Mutating a minibinder against a Roadblock/LAMTOR2 domain protein

The starting design was a 68-residue minibinder that laid its third strand alongside a strand of its target, a Roadblock/LAMTOR2 domain-containing protein from an Acidobacteriota bacterium. All structures and outcomes here were computed, and none was checked by experiment.

Target sequence: MFESRERLADDIRHLLAAVRHEADGRYACLMEPGRILFESPEPEAREEWALRRLLEERSAALFSLPGSMAGEGPAEDLFEGWEQDDFLLAFVNGRVALAVACPDAEAVRDAVMRPLRALADRLFRYNETWRLDEKGRGFFLGSARLDVVVVGRAG

Starting binder: SLLEEYEKIALERANKILSVYGIKAKNPKLKVEILKNGVRVILTIEHNGLKIIYFIEAGPPEFYSELQ

Computed backbone of the complex, before any changes:
Amino acid sequence: MFESRERLADDIRHLLAAVRHEADGRYACLMEPGRILFESPEPEAREEWALRRLLEERSAALFSLPGSMAGEGPAEDLFEGWEQDDFLLAFVNGRVALAVACPDAEAVRDAVMRPLRALADRLFRYNETWRLDEKGRGFFLGSARLDVVVVGRAG
Amino acid sequence: SLLEEYEKIALERANKILSVYGIKAKNPKLKVEILKNGVRVILTIEHNGLKIIYFIEAGPPEFYSELQ
């Protein structure tokens, strides 16, 4: 049981890195509101530290984004002032967010889906808050839900 | 059919997202893609100089495992 959870954590770290590499990403993390759970790479470069700080400071805005389970707010402030990267975002059951800072999120979205779905499956198994809802077979609530949002510059 | 039901669900969700932005969503565009066992609705909007693209999928519970 404890070893199974450690194995899942290792799988999550490897898959997060795989998603980042497929996106040609500068930095990627998995977070709950206000808390980074996993990241790739561990920050060393100035820009990686800046992205980690940005995402930590703006996690409330991230989880308010339409498309998350709890999100009904506009994304007005999420990436204000950071023009160096696009962002590929994903929400697993509306509870865990993936954020990848990368050069062209739209162009790589299809390529990242395979490792991303594998990552979502591992996160779902790792997070014991997954439960059969009132339907037990609902394709929206009773299984892993993955919402993907690409954010880039207009125009 | 089941695909028509999935399309309806995905479109309803896309419209709900769009309603949150309201008039702040510039140049909204919807595209429907038929998948093996489900439907994907792609909602593209412009907001505050950002291009935001939502990929909204509806399908059976096995949908995500079959795509891996």
């Amino acid at each position: 049981m404890f070893e199974s959870r450690e194995r899942l954590a290792d799988d999550i770290r490897h898959l997060l890195a795989a998603v980042r590499h497929e996106a040609d990403g500068r930095y990627a993390c998995l977070m709950e509101p206000g808390r980074i759970l996993f990241e790739s790479p561990e920050p060393e470069a100035r820009e990686e530290w800046a992205l980690r700080r940005l995402l930590e400071e703006r996690s409330a805005a991230l989880f308010s984004l339409p498309g998350s389970m709890a999100g009904e707010g506009p994304a007005e402030d999420l990436f204000e002032g950071w023009e160096q990267d696009d962002f590929l975002l994903a929400f697993v059951n509306g509870r865990v967010a993936l954020a990848v800072a990368c050069p062209d999120a739209e162009a790589v979205r299809d390529a990242v889906m395979r490792p991303l779905r594998a990552l979502a499956d591992r996160l779902f198994r790792y997070n014991e808050t997954w439960r059969l809802d009132e339907k037990g077979r609902g394709f929206f609530l009773g299984s892993a839900r993955l919402d993907v949002v690409v954010v880039g510059r207009a125009g | 059919s089941l695909l028509e039901e999935y399309e309806k669900i995905a479109l309803e969700r896309a419209n709900k997202i769009l309603s949150v932005y309201g008039i702040k969503a510039k140049n909204p565009k919807l595209k429907v893609e038929i998948l093996k066992n489900g439907v994907r609705v792609i909602l593209t909007i412009e907001h505050n100089g950002l291009k935001i693209i939502y990929f909204i999928e509806a399908g059976p519970p096995e949908f995500y495992s079959e795509l891996q």

Binder residues G49, K51, I53 and F55 made backbone hydrogen bonds with target A154, G152, V150 and V148, respectively. The binder's first helix rested against the target loop around P66 and P74, and salt bridges flanked the paired strands.

The first variant changed Y to I at position 54 and G to M at position 59. Y54 had touched target P66 and V149 and hydrogen-bonded to the P66 backbone, while G59 had no stable contact. The variant scored below the start. I54 kept only V149, M59 grazed target A144, and binder K24 lost its salt bridge to target E76. Isoleucine probably filled this site less well than a ring.

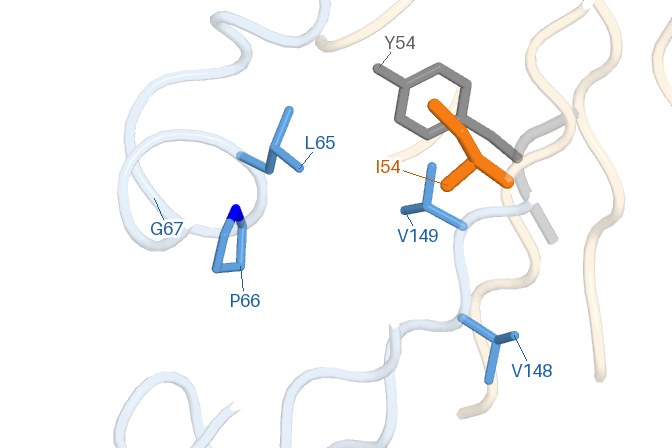
Y to I at position 54 near target P66 and V149, with the old side chain gray, the new one orange and target residues blue. Throughout, dashed lines are the polar contacts of just the one model drawn; only those that persist from model to model count as bonds in the text.

Next came R to K at position 13 with F to I at position 55. In the first helix, R13 had paired with target D147 near the like-charged R145; F55 had lain against target R109, V148 and V150. Predicted affinity fell. K13 preserved the salt bridge, but I55 no longer reached V150, and binder Y54 lost its packing against target P66. Removing the ring may have loosened the fit, though neither mutation was tested alone.

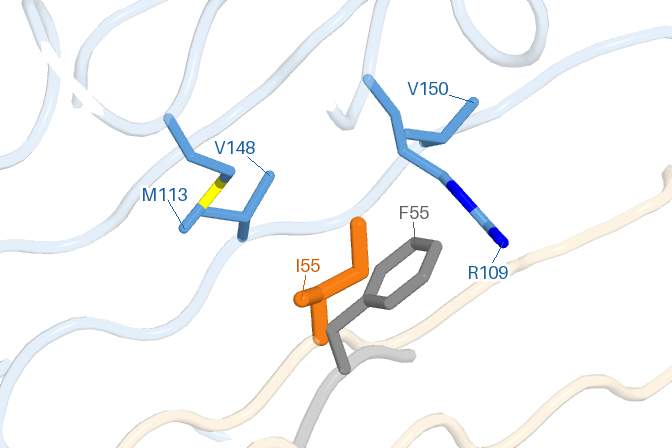
F to I at position 55, with target R109, M113, V148 and V150.

K to W at position 24 was paired with L to I at position 50. The loop residue K24 had bridged to target E76, and L50, on the third strand, had touched target V151 and R153. This variant ranked far lower. W24 found no lasting partner and I50 made only glancing contacts, suggesting that a charge pair and close packing had been given up for little.

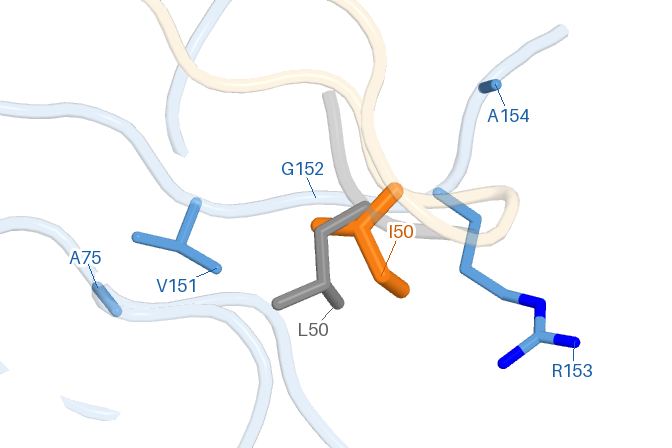
L to I at position 50, with target A75 and V151 through A154.

Another variant carried I to N at position 53 and Q to L at position 68. I53 had rested against target E106 and V150, while the terminal Q68 brushed target R114 and R117. The design was predicted to bind worse. N53 retained the backbone hydrogen bond without the packing, and L68 had no steady partner. A small polar side chain was probably poor cover for the target's valine.

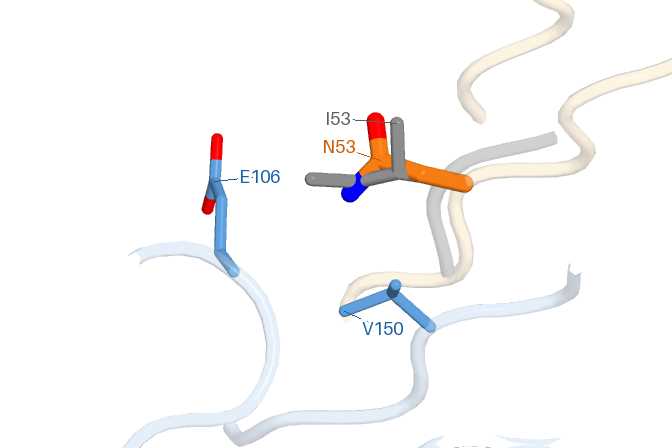
I to N at position 53, with target E106 and V150.

Two strand positions then changed together, K to I at position 51 and I to D at position 53. K51 had formed a salt bridge with target E106, which I53 also touched. The modelled interface deteriorated sharply. The binder could not be placed reliably, so no new contacts could be read. Removing a positive charge and adding a negative one beside E106 was a plausible cause.

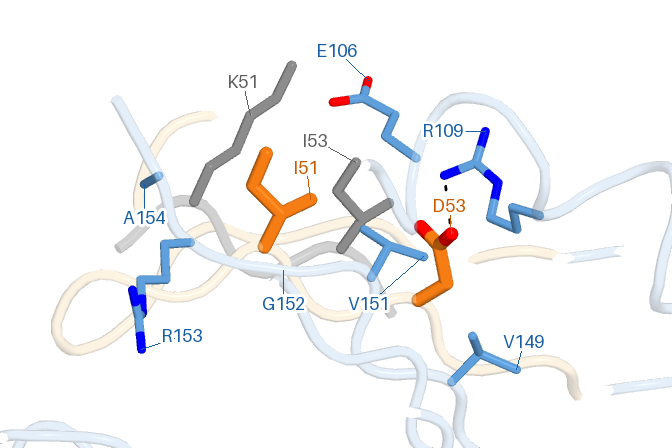
K to I at position 51 and I to D at position 53, with target residues including E106 and R109.

K to E at position 51 came with L to P at position 67. K51 had paired with target E106, and L67, in the binder's tail, had lightly touched target R117. The result scored far below the start. E51 kept its backbone bond to target G152 but placed a negative charge near E106, while P67 made no lasting contact. Repulsion seemed the likeliest explanation, although the proline may have contributed.

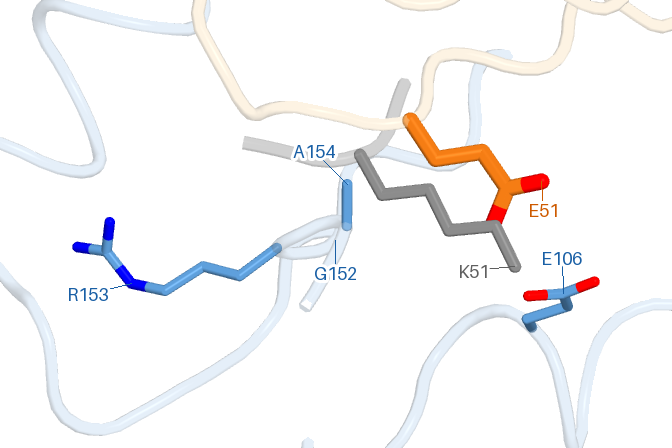
K to E at position 51, with target E106, G152, R153 and A154.

The next pair was F to D at position 55 and P to V at position 61. F55 had covered target R109, V148 and V150, and P61, in the second helix, had met target F139. The variant ranked lower. D55 formed a salt bridge with R109 and V61 touched target S143, but the binder shifted, losing contacts with target V151 and A154 and its K24 salt bridge. The new charge pair apparently could not replace the ring's packing.

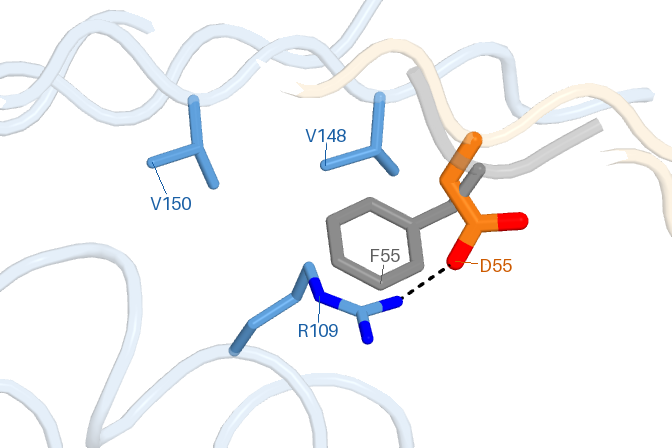
F to D at position 55, with target R109, V148 and V150.

F to D at position 55 recurred alongside Q to W at position 68, replacing the same ring and a glutamine that had skimmed target R114 and R117. Predicted binding weakened. D55 paired with target R109 and W68 leaned on R114, yet the binder shifted again. Similar losses in both variants pointed to the shared aspartate.

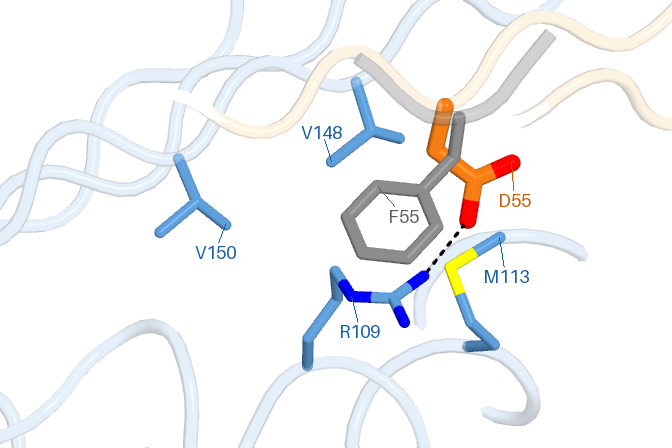
F to D at position 55, with target R109, M113, V148 and V150.

F to Y at position 55 was combined with E to Y at position 57. F55 had sat against the target strand and R109, and E57 had formed salt bridges with target R109 and R117. The variant scored above the start and became the current lead, carrying both mutations forward. Y55 kept the phenylalanine's contacts, Y57 hydrogen-bonded to R109, and binder L67 settled against target M113. Closer tail packing may have outweighed the lost salt bridges, which included that of binder K24.

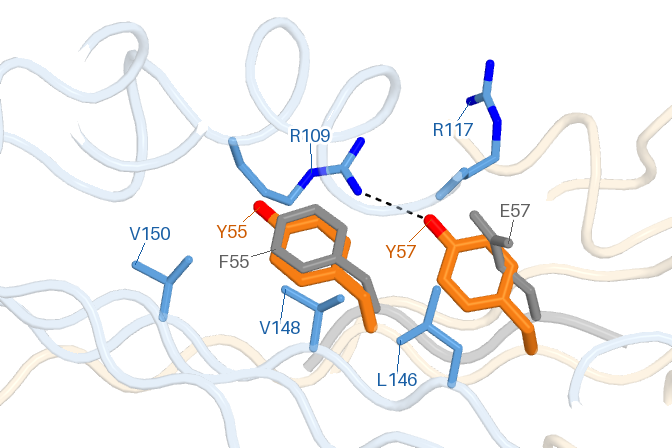
F to Y at position 55 and E to Y at position 57, with target R109, R117, L146, V148 and V150.

The current lead then received H to Y at position 47 and S to E at position 65. H47, on the second strand, had hydrogen-bonded to target E76; S65, in the second helix, had grazed target R117. The ranking was essentially unchanged, and neither mutation was kept. Y47 met target P74 and E65 met target S143. Binder K24 regained its salt bridge as Y21 lost a hydrogen bond, so gains and losses perhaps cancelled.

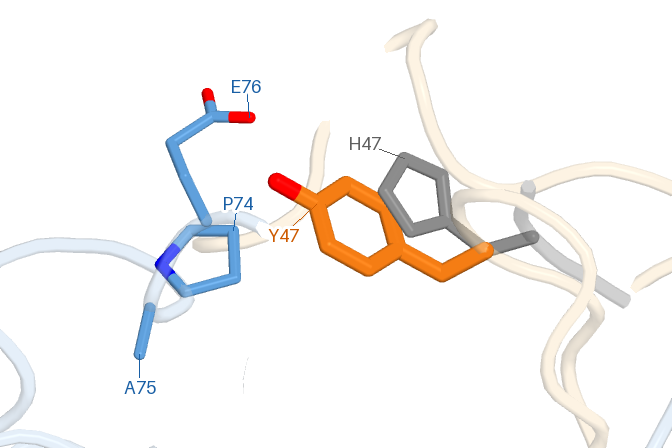
H to Y at position 47, with target P74, A75 and E76.

Y to V at position 64 accompanied L to M at position 67. Y64 had hydrogen-bonded to the backbone of target A144, while L67 touched target M113 and bonded through its backbone to target R117. Predicted affinity dropped. V64 only brushed R117, and M67 kept the backbone bond but traded M113 for target L146. Either change could have loosened this end of the binder.

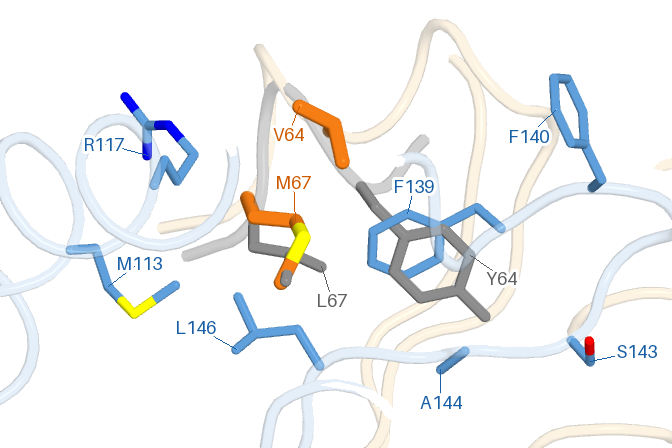
Y to V at position 64 and L to M at position 67, with target residues including M113, R117, A144 and L146.

The following variant made R to H at position 13 and Y to F at position 54. R13 had engaged target R145 and D147, and Y54 had touched target P66 and V149. It scored about level with the current lead, which stayed in place. H13 had no stable contact, F54 kept V149, and binder K24 recovered its salt bridge. The mutations may have been individually neutral or may have offset each other.

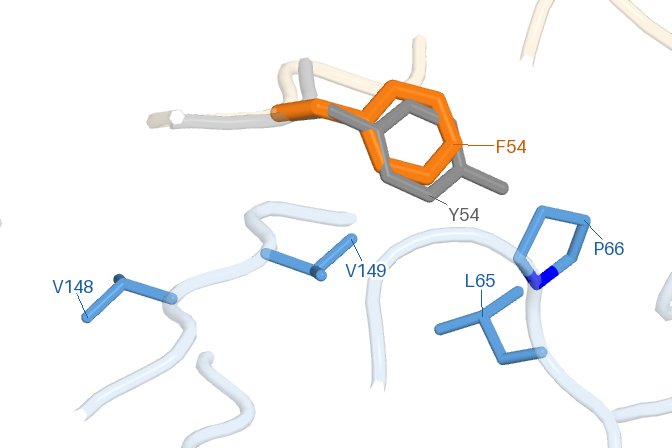
Y to F at position 54, with target L65, P66, V148 and V149.

Y to L at position 54 was tried with Y to F at position 55. The first tyrosine had contacted target P66 and V149, the second target R109, V148 and V150. Predicted binding held about steady, and the variant was not adopted. L54 retained V149, and F55 retained R109 and V148. Neither hydroxyl appeared essential while hydrophobic contact with the strand remained.

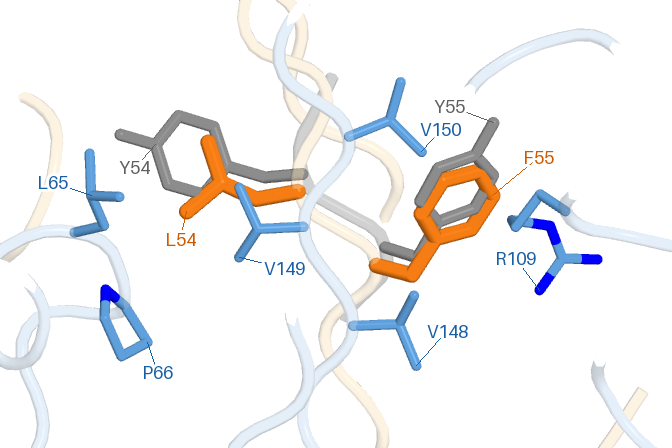
Y to L at position 54 and Y to F at position 55, with target residues including P66, R109 and V148 through V150.

The first helix took R to W at position 13 and V to W at position 20. R13 had met target R145 and D147, and V20 had lain along target E72, G73 and P74. The variant ranked about the same, leaving the current lead unchanged. W13 reached target G67 and M69, while W20 touched only E72. New loop packing possibly made up for the lost contacts.

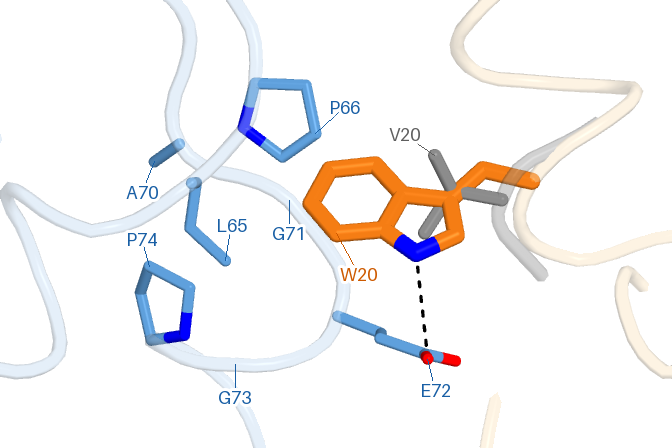
V to W at position 20, with target L65, P66 and A70 through P74.

I to N at position 52 was joined by Y to E at position 55. I52 had made light contact with target A75, V149 and V150, and Y55 had covered target R109, V148 and V150. Predicted affinity fell steeply. No dependable binding arrangement emerged, so contacts could not explain the result. Replacing two largely hydrophobic side chains with polar ones may have undermined the pairing strand.

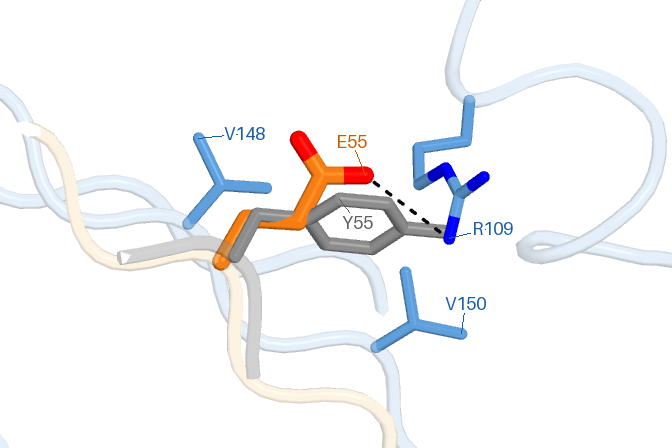
Y to E at position 55, with target R109, V148 and V150.

Y to F at position 54 was then combined with Y to F at position 55. Between them, the tyrosines had touched target P66, R109 and V148 through V150. The modelled interface improved, and this variant became the current lead. F54 rested on V149, F55 on R109 and V148, and binder K24 paired with target E76 again. The earlier L54 and F55 variant differed only at position 54, so phenylalanine was favored over leucine there, perhaps for a snugger fit. Both touched the same target residue, leaving the reason uncertain.

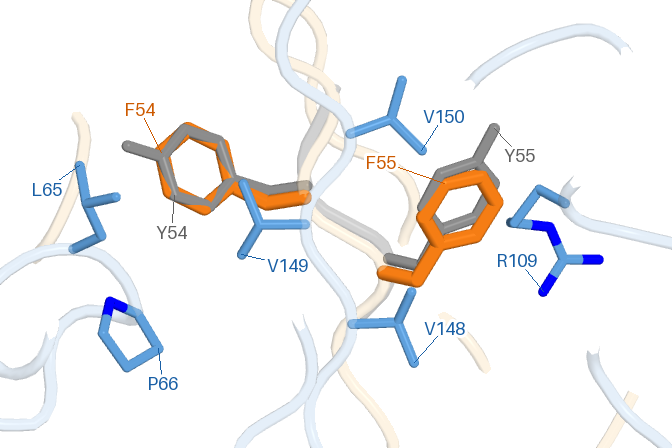
Y to F at positions 54 and 55, with target residues including P66, R109 and V148 through V150.

Two loop mutations followed, N to D at position 37 and L to P at position 67. N37 had no regular target partner, whereas L67 had nestled among target M113, R117 and L146, with a backbone hydrogen bond to R117. The variant scored below the current lead. Neither new residue held a contact, and binder Y57 and Q68 lost their hydrogen bonds to target R109. Proline, with its short reach and constrained backbone, probably unseated the tail.

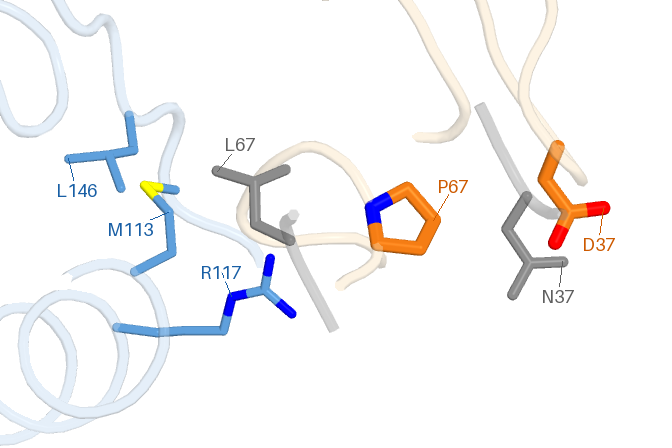
L to P at position 67 and N to D at position 37, with target M113, R117 and L146.

The second helix received P to H at position 61 and S to D at position 65. P61 had skimmed target S143, and the S65 backbone had hydrogen-bonded to target R117. This design was predicted to bind worse than the current lead. H61 grazed target R117 and A144, while D65 met target M113 and binder L67 lost that contact. Binder Y57 also lost its bond to target R109, suggesting an unfavorable rearrangement of this end.

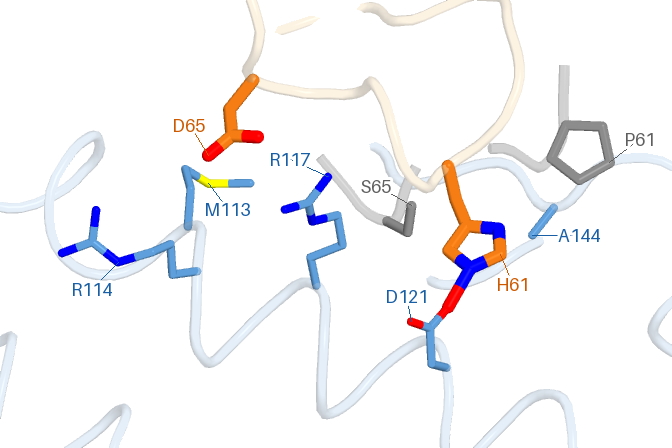
P to H at position 61 and S to D at position 65, with the old binder overlaid on the new pose near target M113, R114, R117, D121 and A144.

The best design overall ranked far higher than the start. Because position 55 had returned to phenylalanine, it differed only by Y to F at position 54 and E to Y at position 57. Its interface was predicted with confidence.

Final binder: SLLEEYEKIALERANKILSVYGIKAKNPKLKVEILKNGVRVILTIEHNGLKIIFFIYAGPPEFYSELQ

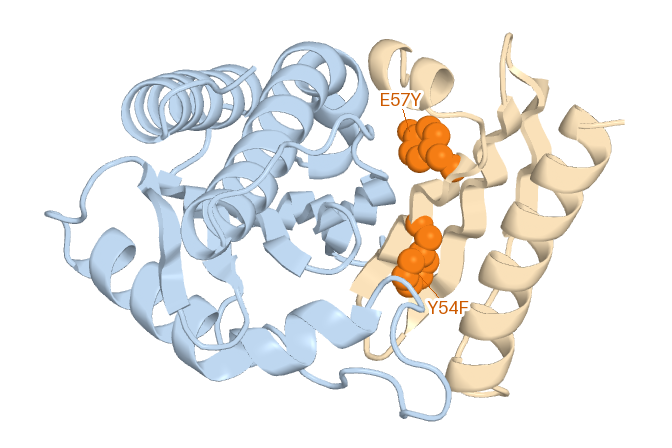
The final complex, with the target pale blue, the binder pale orange and side chains that differ from the start as orange spheres.

The predictions favored a binder strand hydrogen-bonded along target V148 to A154, with side chains matched to their neighbors. That meant a positive residue at binder position 51 facing target E106, hydrophobic residues at 50, 52 and 53, phenylalanine at 54 against target V149, and an aromatic ring at 55 over target R109 and V148. In the best design, binder Y57 also hydrogen-bonded to R109, and L67 held the tail against target M113, R117 and L146. Binder positions 13, 20 and 47 appeared more tolerant.

Since mutations came in pairs, most single-position preferences remained inferences. The predictions disfavored acidic residues near target E106, small polar or acidic replacements for the binder strand's hydrophobic residues, and proline at position 67. Even beside the target's arginine, variants that traded the ring at 55 for a salt bridge ranked lower.